The starting design is a nanobody that sits against a mostly helical face of SpoIIID, a bacterial regulator of sporulation.

Target sequence: MQDYIEQRVVEIGKYILATRATVRQVARFFGVSKSTVHKDVTDRLPRINQKMAKEVKKVLEHNKAERHLRGGEATRQKFLRLRQKST

Starting nanobody: QVQLQESGGGLVQAGGSLRLSCAASRSLFDFFFMNWYRQPPGMQRELVATITTSGRAGYADSVKGRFTISRDRARNTVYLQMNSLKPEDTGVYYCNAIFVDLYVIKAYTYWGQGTQVTVSS

Predicted structure:
């Protein structure tokens, strides 16, 4: 694995731990594809620092679960909160 | 122990520019991710810009091309150059530093007090 790739992979991992960013946000920030971010975190990072990769995976799985819930329930709950606030 | 002090906020007309500064108390702040957040009136705090330990910069879509984050290692200071300001950029801007400890895999977060930016139409 080339040094610049290893450096990017570690920075992506740090960035996710620090900001709890989604794969899309990381891709946009680092100027790489979402598939590159995914490969960096799932394939490359474990070979560099397995403990770090495990923690990063937890963040990404939490983000994915929250996005699924946001699709319907979060929108409805936001609407209900706005109506209550205005009264 | 990290202390962050923001400065450079104020009132500016739309289309104008401001430069925010964040002075860090630690001499080795190169080990920190340095960030700018903002809190618009009545809204939640949002990430605006970040600069990594290697100097890689990133931006929210709403400010990309108008804002530039940079740092001065000798002064332990990070800057946010804000150009082409819009009323929507109004808010309290916070400096934020994050250290990621790779031994215990934990992030430590530090916040400044905030500086007000008001962009009039």
């Amino acid at each position: 694995m080339q040094d610049y790739i290893e450096q990017r992979v570690v920075e992506i991992g740090k960035y996710i731990l620090a900001t709890r960013a989604t794969v899309r946000q990381v891709a946009r920030f680092f100027g790489v594809s979402k598939s590159t971010v995914h490969k960096d975190v799932t394939d490359r990072l474990p070979r560099i620092n397995q403990k770090m990769a495990k923690e990063v995976k937890k963040v990404l799985e939490h983000n994915k679960a929250e996005r699924h819930l946001r699709g319907g329930e979060a929108t409805r709950q936001k609407f209900l909160r706005l109506r209550q606030k205005s009264t | 122990q990290v202390q962050l002090q923001e400065s450079g906020g104020g009132l500016v007309q739309a289309g104008g520019s401001l430069r925010l500064s964040c002075a860090a108390s630690r001499s080795l702040f190169d080990f920190f991710f340095m960030n700018w957040y903002r809190q618009p009136p009545g809204m939640q705090r949002e990430l605006v810009a970040t600069i990594t330990t290697s100097g890689r910069a990133g931006y929210a879509d709403s400010v990309k091309g108008r804002f530039t984050i940079s740092r001065d290692r000798a002064r332990n200071t990070v800057y946010l150059q804000m150009n082409s300001l819009k009323p929507e950029d109004t808010g309290v801007y916070y400096c934020n530093a994050i250290f990621v400890d790779l031994y215990v895999i934990k992030a430590y977060t530090y916040w400044g007090q905030g500086t007000q930016v008001t962009v009039s139409s």

Numbering is sequential along each chain, with no antibody scheme applied. The structures and binding effects are all model predictions, and experiments could tell a different story.

In CDR1, F33 rests on target K14 and Y15. CDR2 surrounds target E11, with hydrogen bonds from T52 and S54 and a salt bridge from R56, and also touches target F29 and F30. CDR3 covers target K14, L17, A18, K51, M52 and E55, while framework D61 pairs with target R28. Every mutation below is in the nanobody, and each candidate is compared with the current lead, initially this design.

## Candidate 1: F33D, T53R, V104L

F33 lies on target K14 and Y15, T53 grazes target E11 and K14, and V104 brushes target K51. The combination is strongly disfavored by the calculation, and no reliable pose emerges. Replacing a packed ring with a carboxylate is a plausible cause, though any of the mutations could contribute.

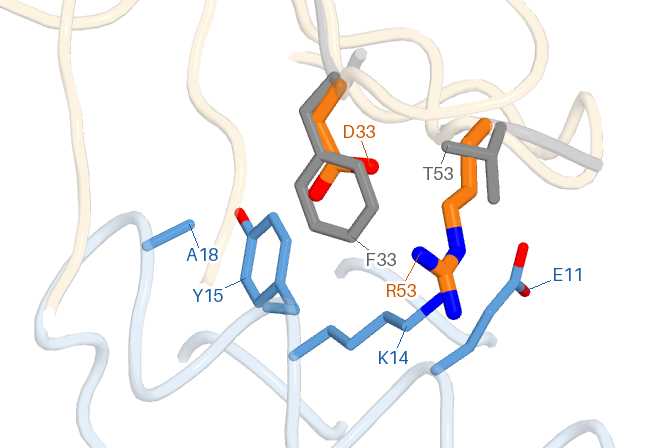
F33D and T53R are overlaid near target E11, K14 and Y15, with old side chains gray, new ones orange and target residues blue. Each close-up shows one of several predicted models, with close polar atoms joined by dashes; the text goes by what most predictions agree on, which may be fewer bonds.

## Candidate 2: S54G, I105V, A107W

S54 hydrogen-bonds to target E11, I105 packs against target L17, K51, M52 and E55, and A107 just reaches target L17 and A18. Predicted binding is reduced, and the placement becomes uncertain. The lost hydroxyl, the shorter side chain at 105 and the bulky tryptophan are all suspects.

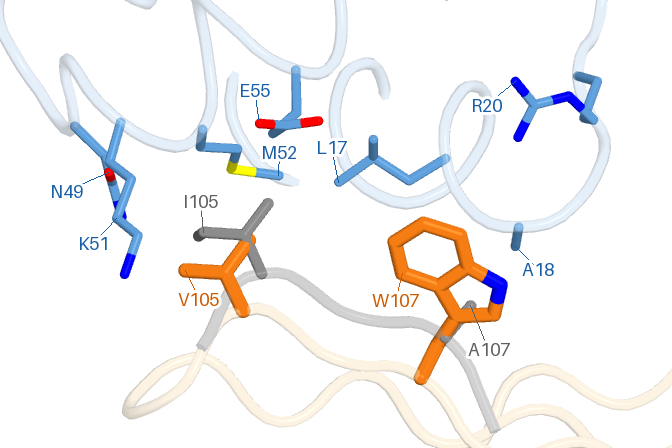
I105V and A107W are overlaid near target L17, A18, K51 and M52.

## Candidate 3: T52G, G58N

T52 hydrogen-bonds to target E11 and packs on it and F29, while G58 only skims F29. This candidate ranks lower and has no dependable pose. Glycine removes both the hydroxyl and the methyl of threonine, which may matter more than the accompanying asparagine.

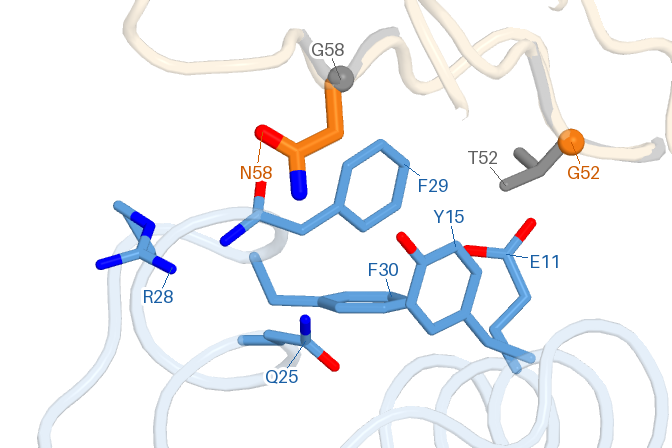
T52G and G58N are overlaid near target E11, F29 and F30.

## Candidate 4: Y103V, I105S

Y103 makes a backbone hydrogen bond to target K51, and I105 covers the patch around target L17 and M52. The pair is computed to be unfavorable, with no clear docking position. A small, polar serine is probably a poor cover for that greasy surface, although its effect is not isolated.

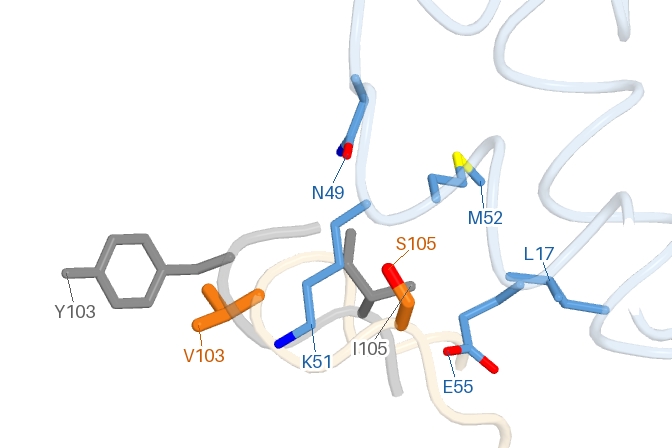
Y103V and I105S are shown with target L17, K51, M52 and E55.

## Candidate 5: F33W, A107W

Tryptophans replace F33, which rests on target K14 and Y15, and A107, at the edge of target L17 and A18. Predicted binding is sharply reduced. The model cannot place the nanobody reliably, perhaps because one or both rings need more room than this face offers.

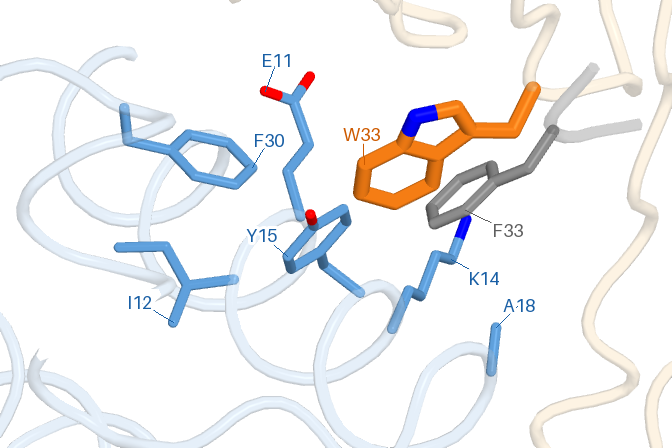
F33W is shown with target E11, K14, Y15 and A18.

## Candidate 6: T53F, R56I, I105A

T53 lightly touches target E11 and K14, R56 pairs with E11 and packs on target F30, and I105 spans target L17, K51, M52 and E55. The candidate ranks lower.

In a shifted pose, F53 only grazes E11, I56 packs on target F29 and F30 without the salt bridge, and A105 no longer reaches L17. Those losses may outweigh the added packing.

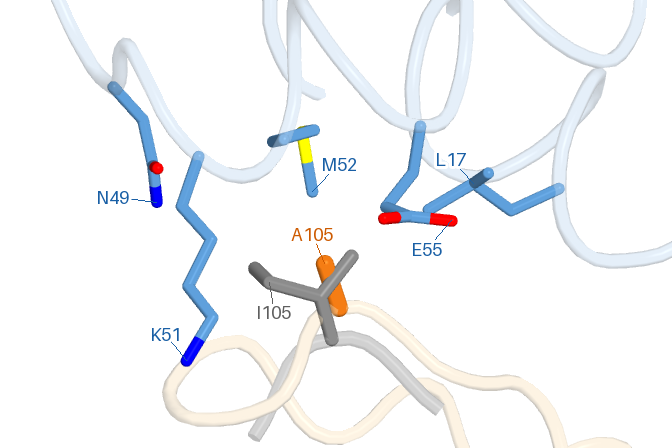
I105A is shown with target L17, K51, M52 and E55.

## Candidate 7: I98Y

I98, in CDR3, packs on target A18. The mutation is favored by the calculation and becomes the current lead.

Tyrosine keeps A18 and extends to target Y15. The pose adjusts, bringing nanobody F33 against target E11 and nanobody L47 against target Y15 and F29. The longer aromatic side chain probably fills space that isoleucine leaves open.

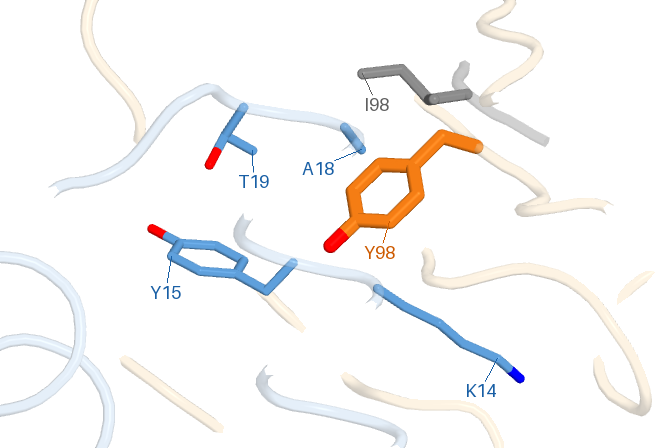
I98Y is shown with target K14, Y15, A18 and T19.

## Candidate 8: R56V

In the current lead, R56 packs on target R8 and F30 and forms a salt bridge with target E11. Valine is computed to be highly unfavorable, leaving no trustworthy pose. It has neither arginine's reach nor its charge, and this arrangement of CDR2 appears to depend on them.

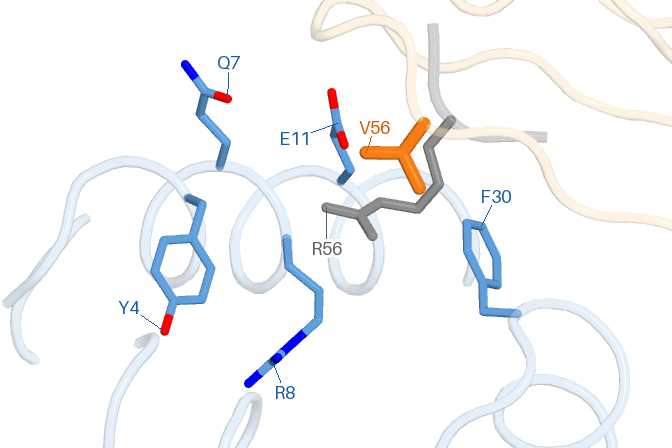
R56V is shown with target R8, E11 and F30.

## Candidate 9: L102D

L102, in CDR3, lies against target K14 and M52. Predicted binding is essentially unchanged, so the current lead keeps leucine. D102 forms a salt bridge with K14 and a backbone hydrogen bond to target N49, which seem to roughly repay the lost packing in this background.

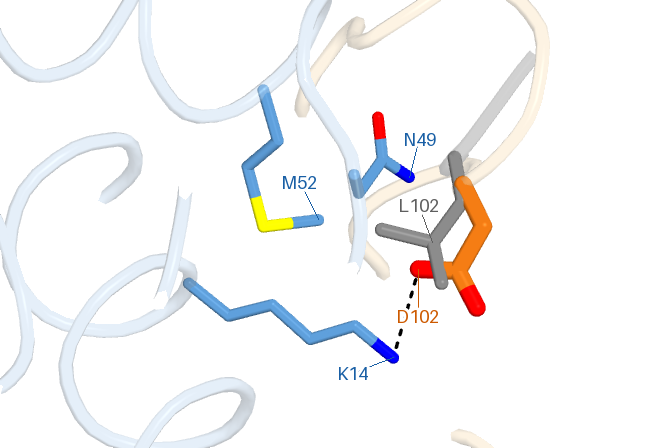
L102D is shown with target K14, N49 and M52.

## Candidate 10: T53F, R56V

T53 has a marginal contact with target E11, while R56 pairs with E11 and lies on target R8 and F30. The candidate ranks far lower, and its pose is unresolved. Phenylalanine at 53 evidently does not make up for losing the arginine here.

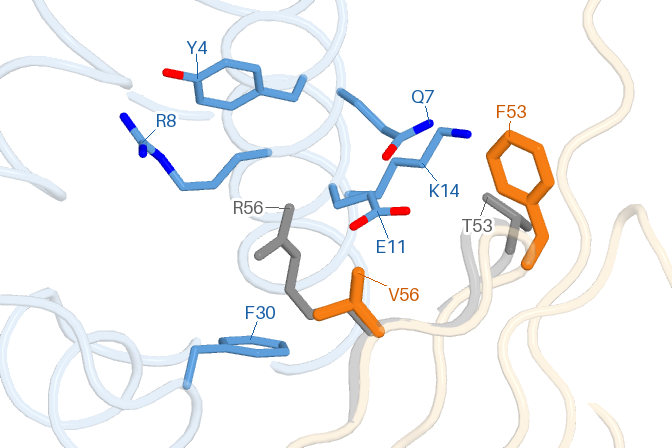
T53F and R56V are overlaid near target R8, E11, K14 and F30.

## Candidate 11: F32D, F33I, S54L

F32 has no consistent target contact, and F33 packs on target E11, K14 and Y15. S54 touches target Q7 and hydrogen-bonds to E11 through both backbone and side chain. Predicted binding is improved, and all three mutations enter the current lead.

D32 packs on K14 and forms a salt bridge with it, I33 touches only Y15, and L54 packs on Q7 and E11 while keeping the backbone bond. The new charge pair is an attractive explanation, but no mutation can be credited alone.

The pose also moves. Nanobody L47 leaves target Y15 and F29, and R56 turns from target R8 and E11 toward F29 and a hydrogen bond with the F30 backbone.

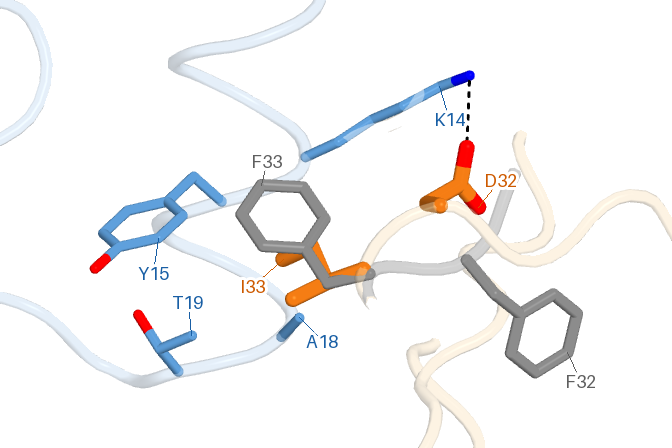
F32D and F33I are overlaid near target K14, Y15, A18 and T19.

## Candidate 12: L102D

L102 still packs on target K14 and M52, now with nanobody D32 also engaging K14. This time aspartate is strongly disfavored by the calculation.

D102 again bonds to target K14 and N49, but the pose shifts. Nanobody V100 loses target L17, although R56 regains its salt bridge with target E11. With D32 already serving K14, a second carboxylate may add repulsion and too little attraction to replace leucine's packing.

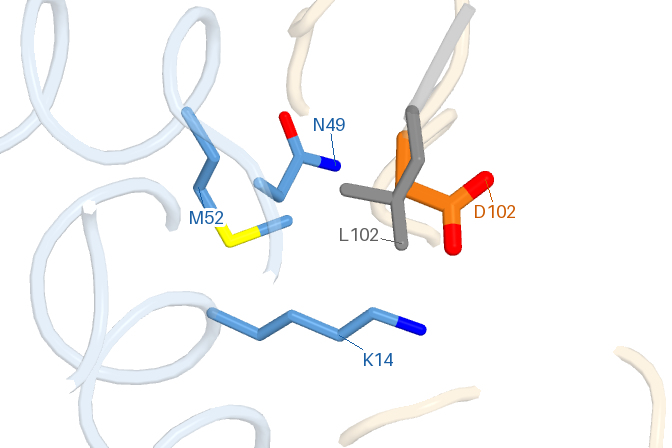
L102D is shown with target K14, N49 and M52.

## Candidate 13: I33W, T52R, L54Y

I33 rests on target Y15, T52 contacts target E11 and F29, and L54 contacts target Q7 and E11. The set ranks lower.

W33 spreads over E11, K14 and Y15, and R52 pairs with E11. However, Y54 finds no stable contact, and nanobody R56 comes off target F29 and F30. The larger side chains seem to displace CDR2, costing more than they add.

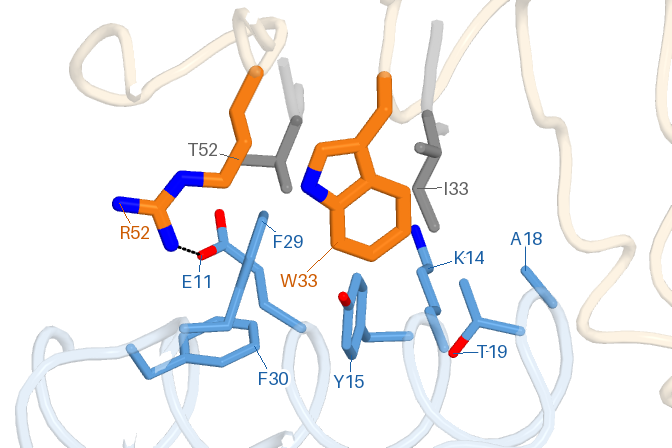
I33W and T52R are shown with target E11, K14, Y15, F29 and F30.

## Candidate 14: G55I, Y98G, A107L

G55 makes no regular target contact, while Y98 and A107 both pack on target A18. Predicted binding is greatly reduced.

The pose shifts, neither I55 nor G98 holds a target contact, and L107 simply keeps A18. Removing the tyrosine is a likely cost, and isoleucine could also strain a loop that has glycine at 55.

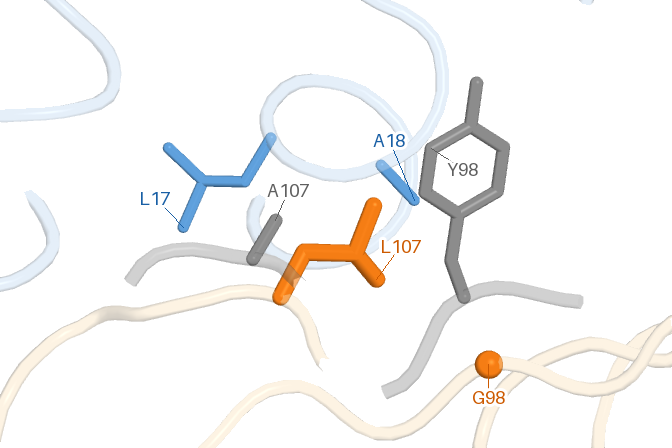
Y98G and A107L are shown with target L17 and A18.

## Candidate 15: R56Q, G58Y

R56 packs on target F29 and F30 and bonds to the F30 backbone, while G58 is at the fringe of F29. The pair is computed to be very unfavorable.

Y58 packs on F29, but Q56 hardly reaches F30, and nanobody L54 loses its backbone bond to target E11 as the pose moves. The added ring may lever CDR2 away, or glutamine may cover the phenylalanines poorly.

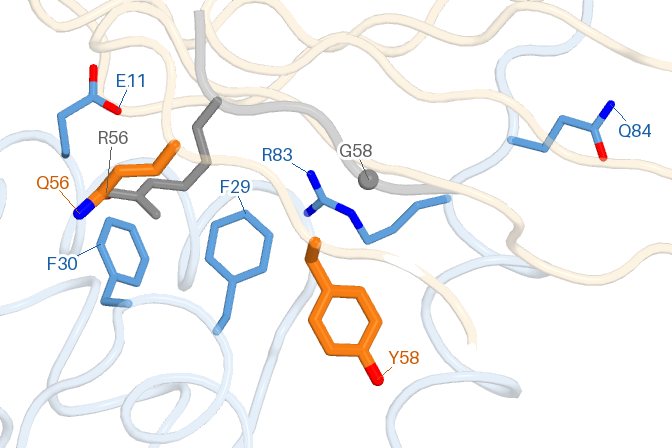
R56Q and G58Y are shown with target E11, F29 and F30.

## Candidate 16: T53F, R56V

T53 still grazes target E11, and R56 lies on target F29 and F30, bonded to the F30 backbone. The candidate ranks higher and takes over as the current lead.

After a shift in pose, F53 makes a backbone hydrogen bond to E11 and V56 packs on both phenylalanines. The same pair ranks far lower in candidate 10, where it removes a salt bridge to E11. Here arginine has already left that bridge, so a compact hydrophobic replacement probably costs less. The contacts give no clear role to the F53 ring.

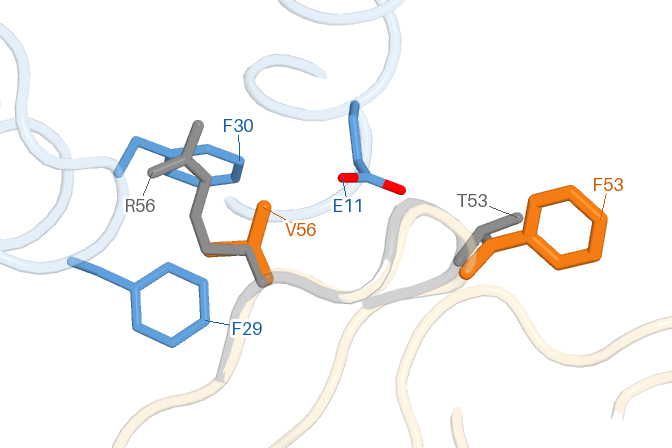
T53F and R56V are overlaid near target E11, F29 and F30.

## Candidate 17: G58A, Y103I

G58 skims target F29, and Y103 bonds to target K51 through its backbone. The calculation rates this about level with the current lead, which stays. The pose shifts, A58 packs on F29, and I103 keeps the K51 bond, as fits an interaction made by the main chain.

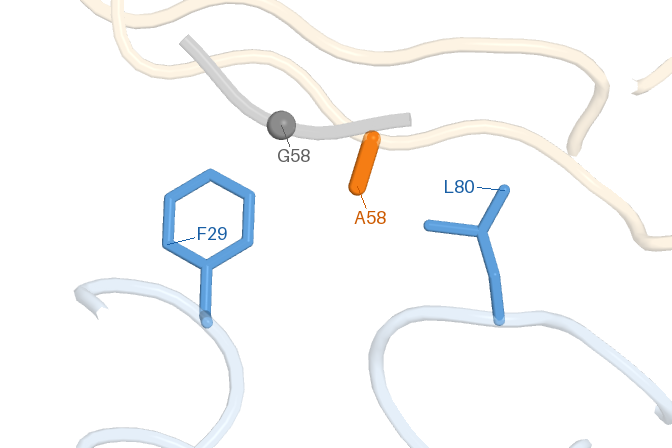
G58A is shown with target F29 and L80.

## Candidate 18: I33D

I33 packs on target Y15. Aspartate is heavily disfavored by the calculation, and no convincing pose remains. This isolated mutation suggests that Y15 needs a nonpolar partner, and an extra charge beside nanobody D32 may add to the penalty.

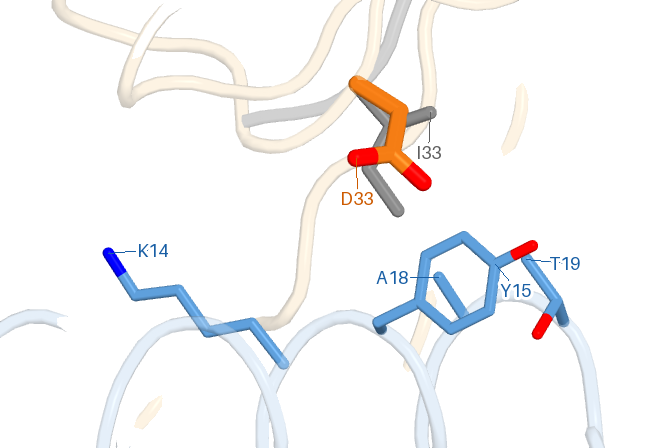
I33D is overlaid near target K14, Y15, A18 and T19.

## What the predictions favor

The best design overall is candidate 16, carrying F32D, F33I, T53F, S54L, R56V and I98Y. It ranks far higher than the start, and its modelled interface is confident.

Final nanobody: QVQLQESGGGLVQAGGSLRLSCAASRSLFDFDIMNWYRQPPGMQRELVATITFLGVAGYADSVKGRFTISRDRARNTVYLQMNSLKPEDTGVYYCNAYFVDLYVIKAYTYWGQGTQVTVSS

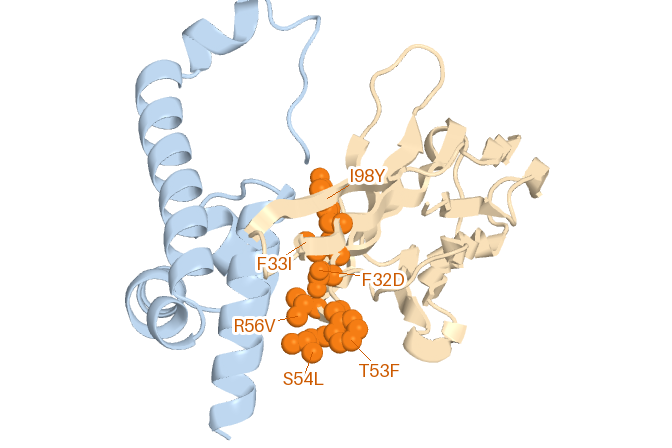
The whole final complex has the target in pale blue, the nanobody in pale orange and the side chains that differ from the start as orange spheres.

The predictions favor a largely hydrophobic surface with a few well-placed polar groups. Target E11 takes hydrogen bonds from nanobody T52 and the backbone at 53 and 54, and target K14 suits a single acidic partner, here D32. Target Y15 and A18 favor a medium-sized hydrophobic residue at 33 and an aromatic one at 98. Nanobody T50, T52 and V56 cover target F29 and F30, while V100, L102 and I105 supply aliphatic packing across target K14, L17 and M52.

The calculations argue against aspartate at 33, a second acid at K14, and removing R56 while it still pairs with E11. Tryptophan at 33 or 107 and smaller residues at 105 also appear only in lower-ranking candidates, though always alongside other mutations. Since the same mutation can rank differently once the pose moves, the predictions favor rechecking each one on the current lead.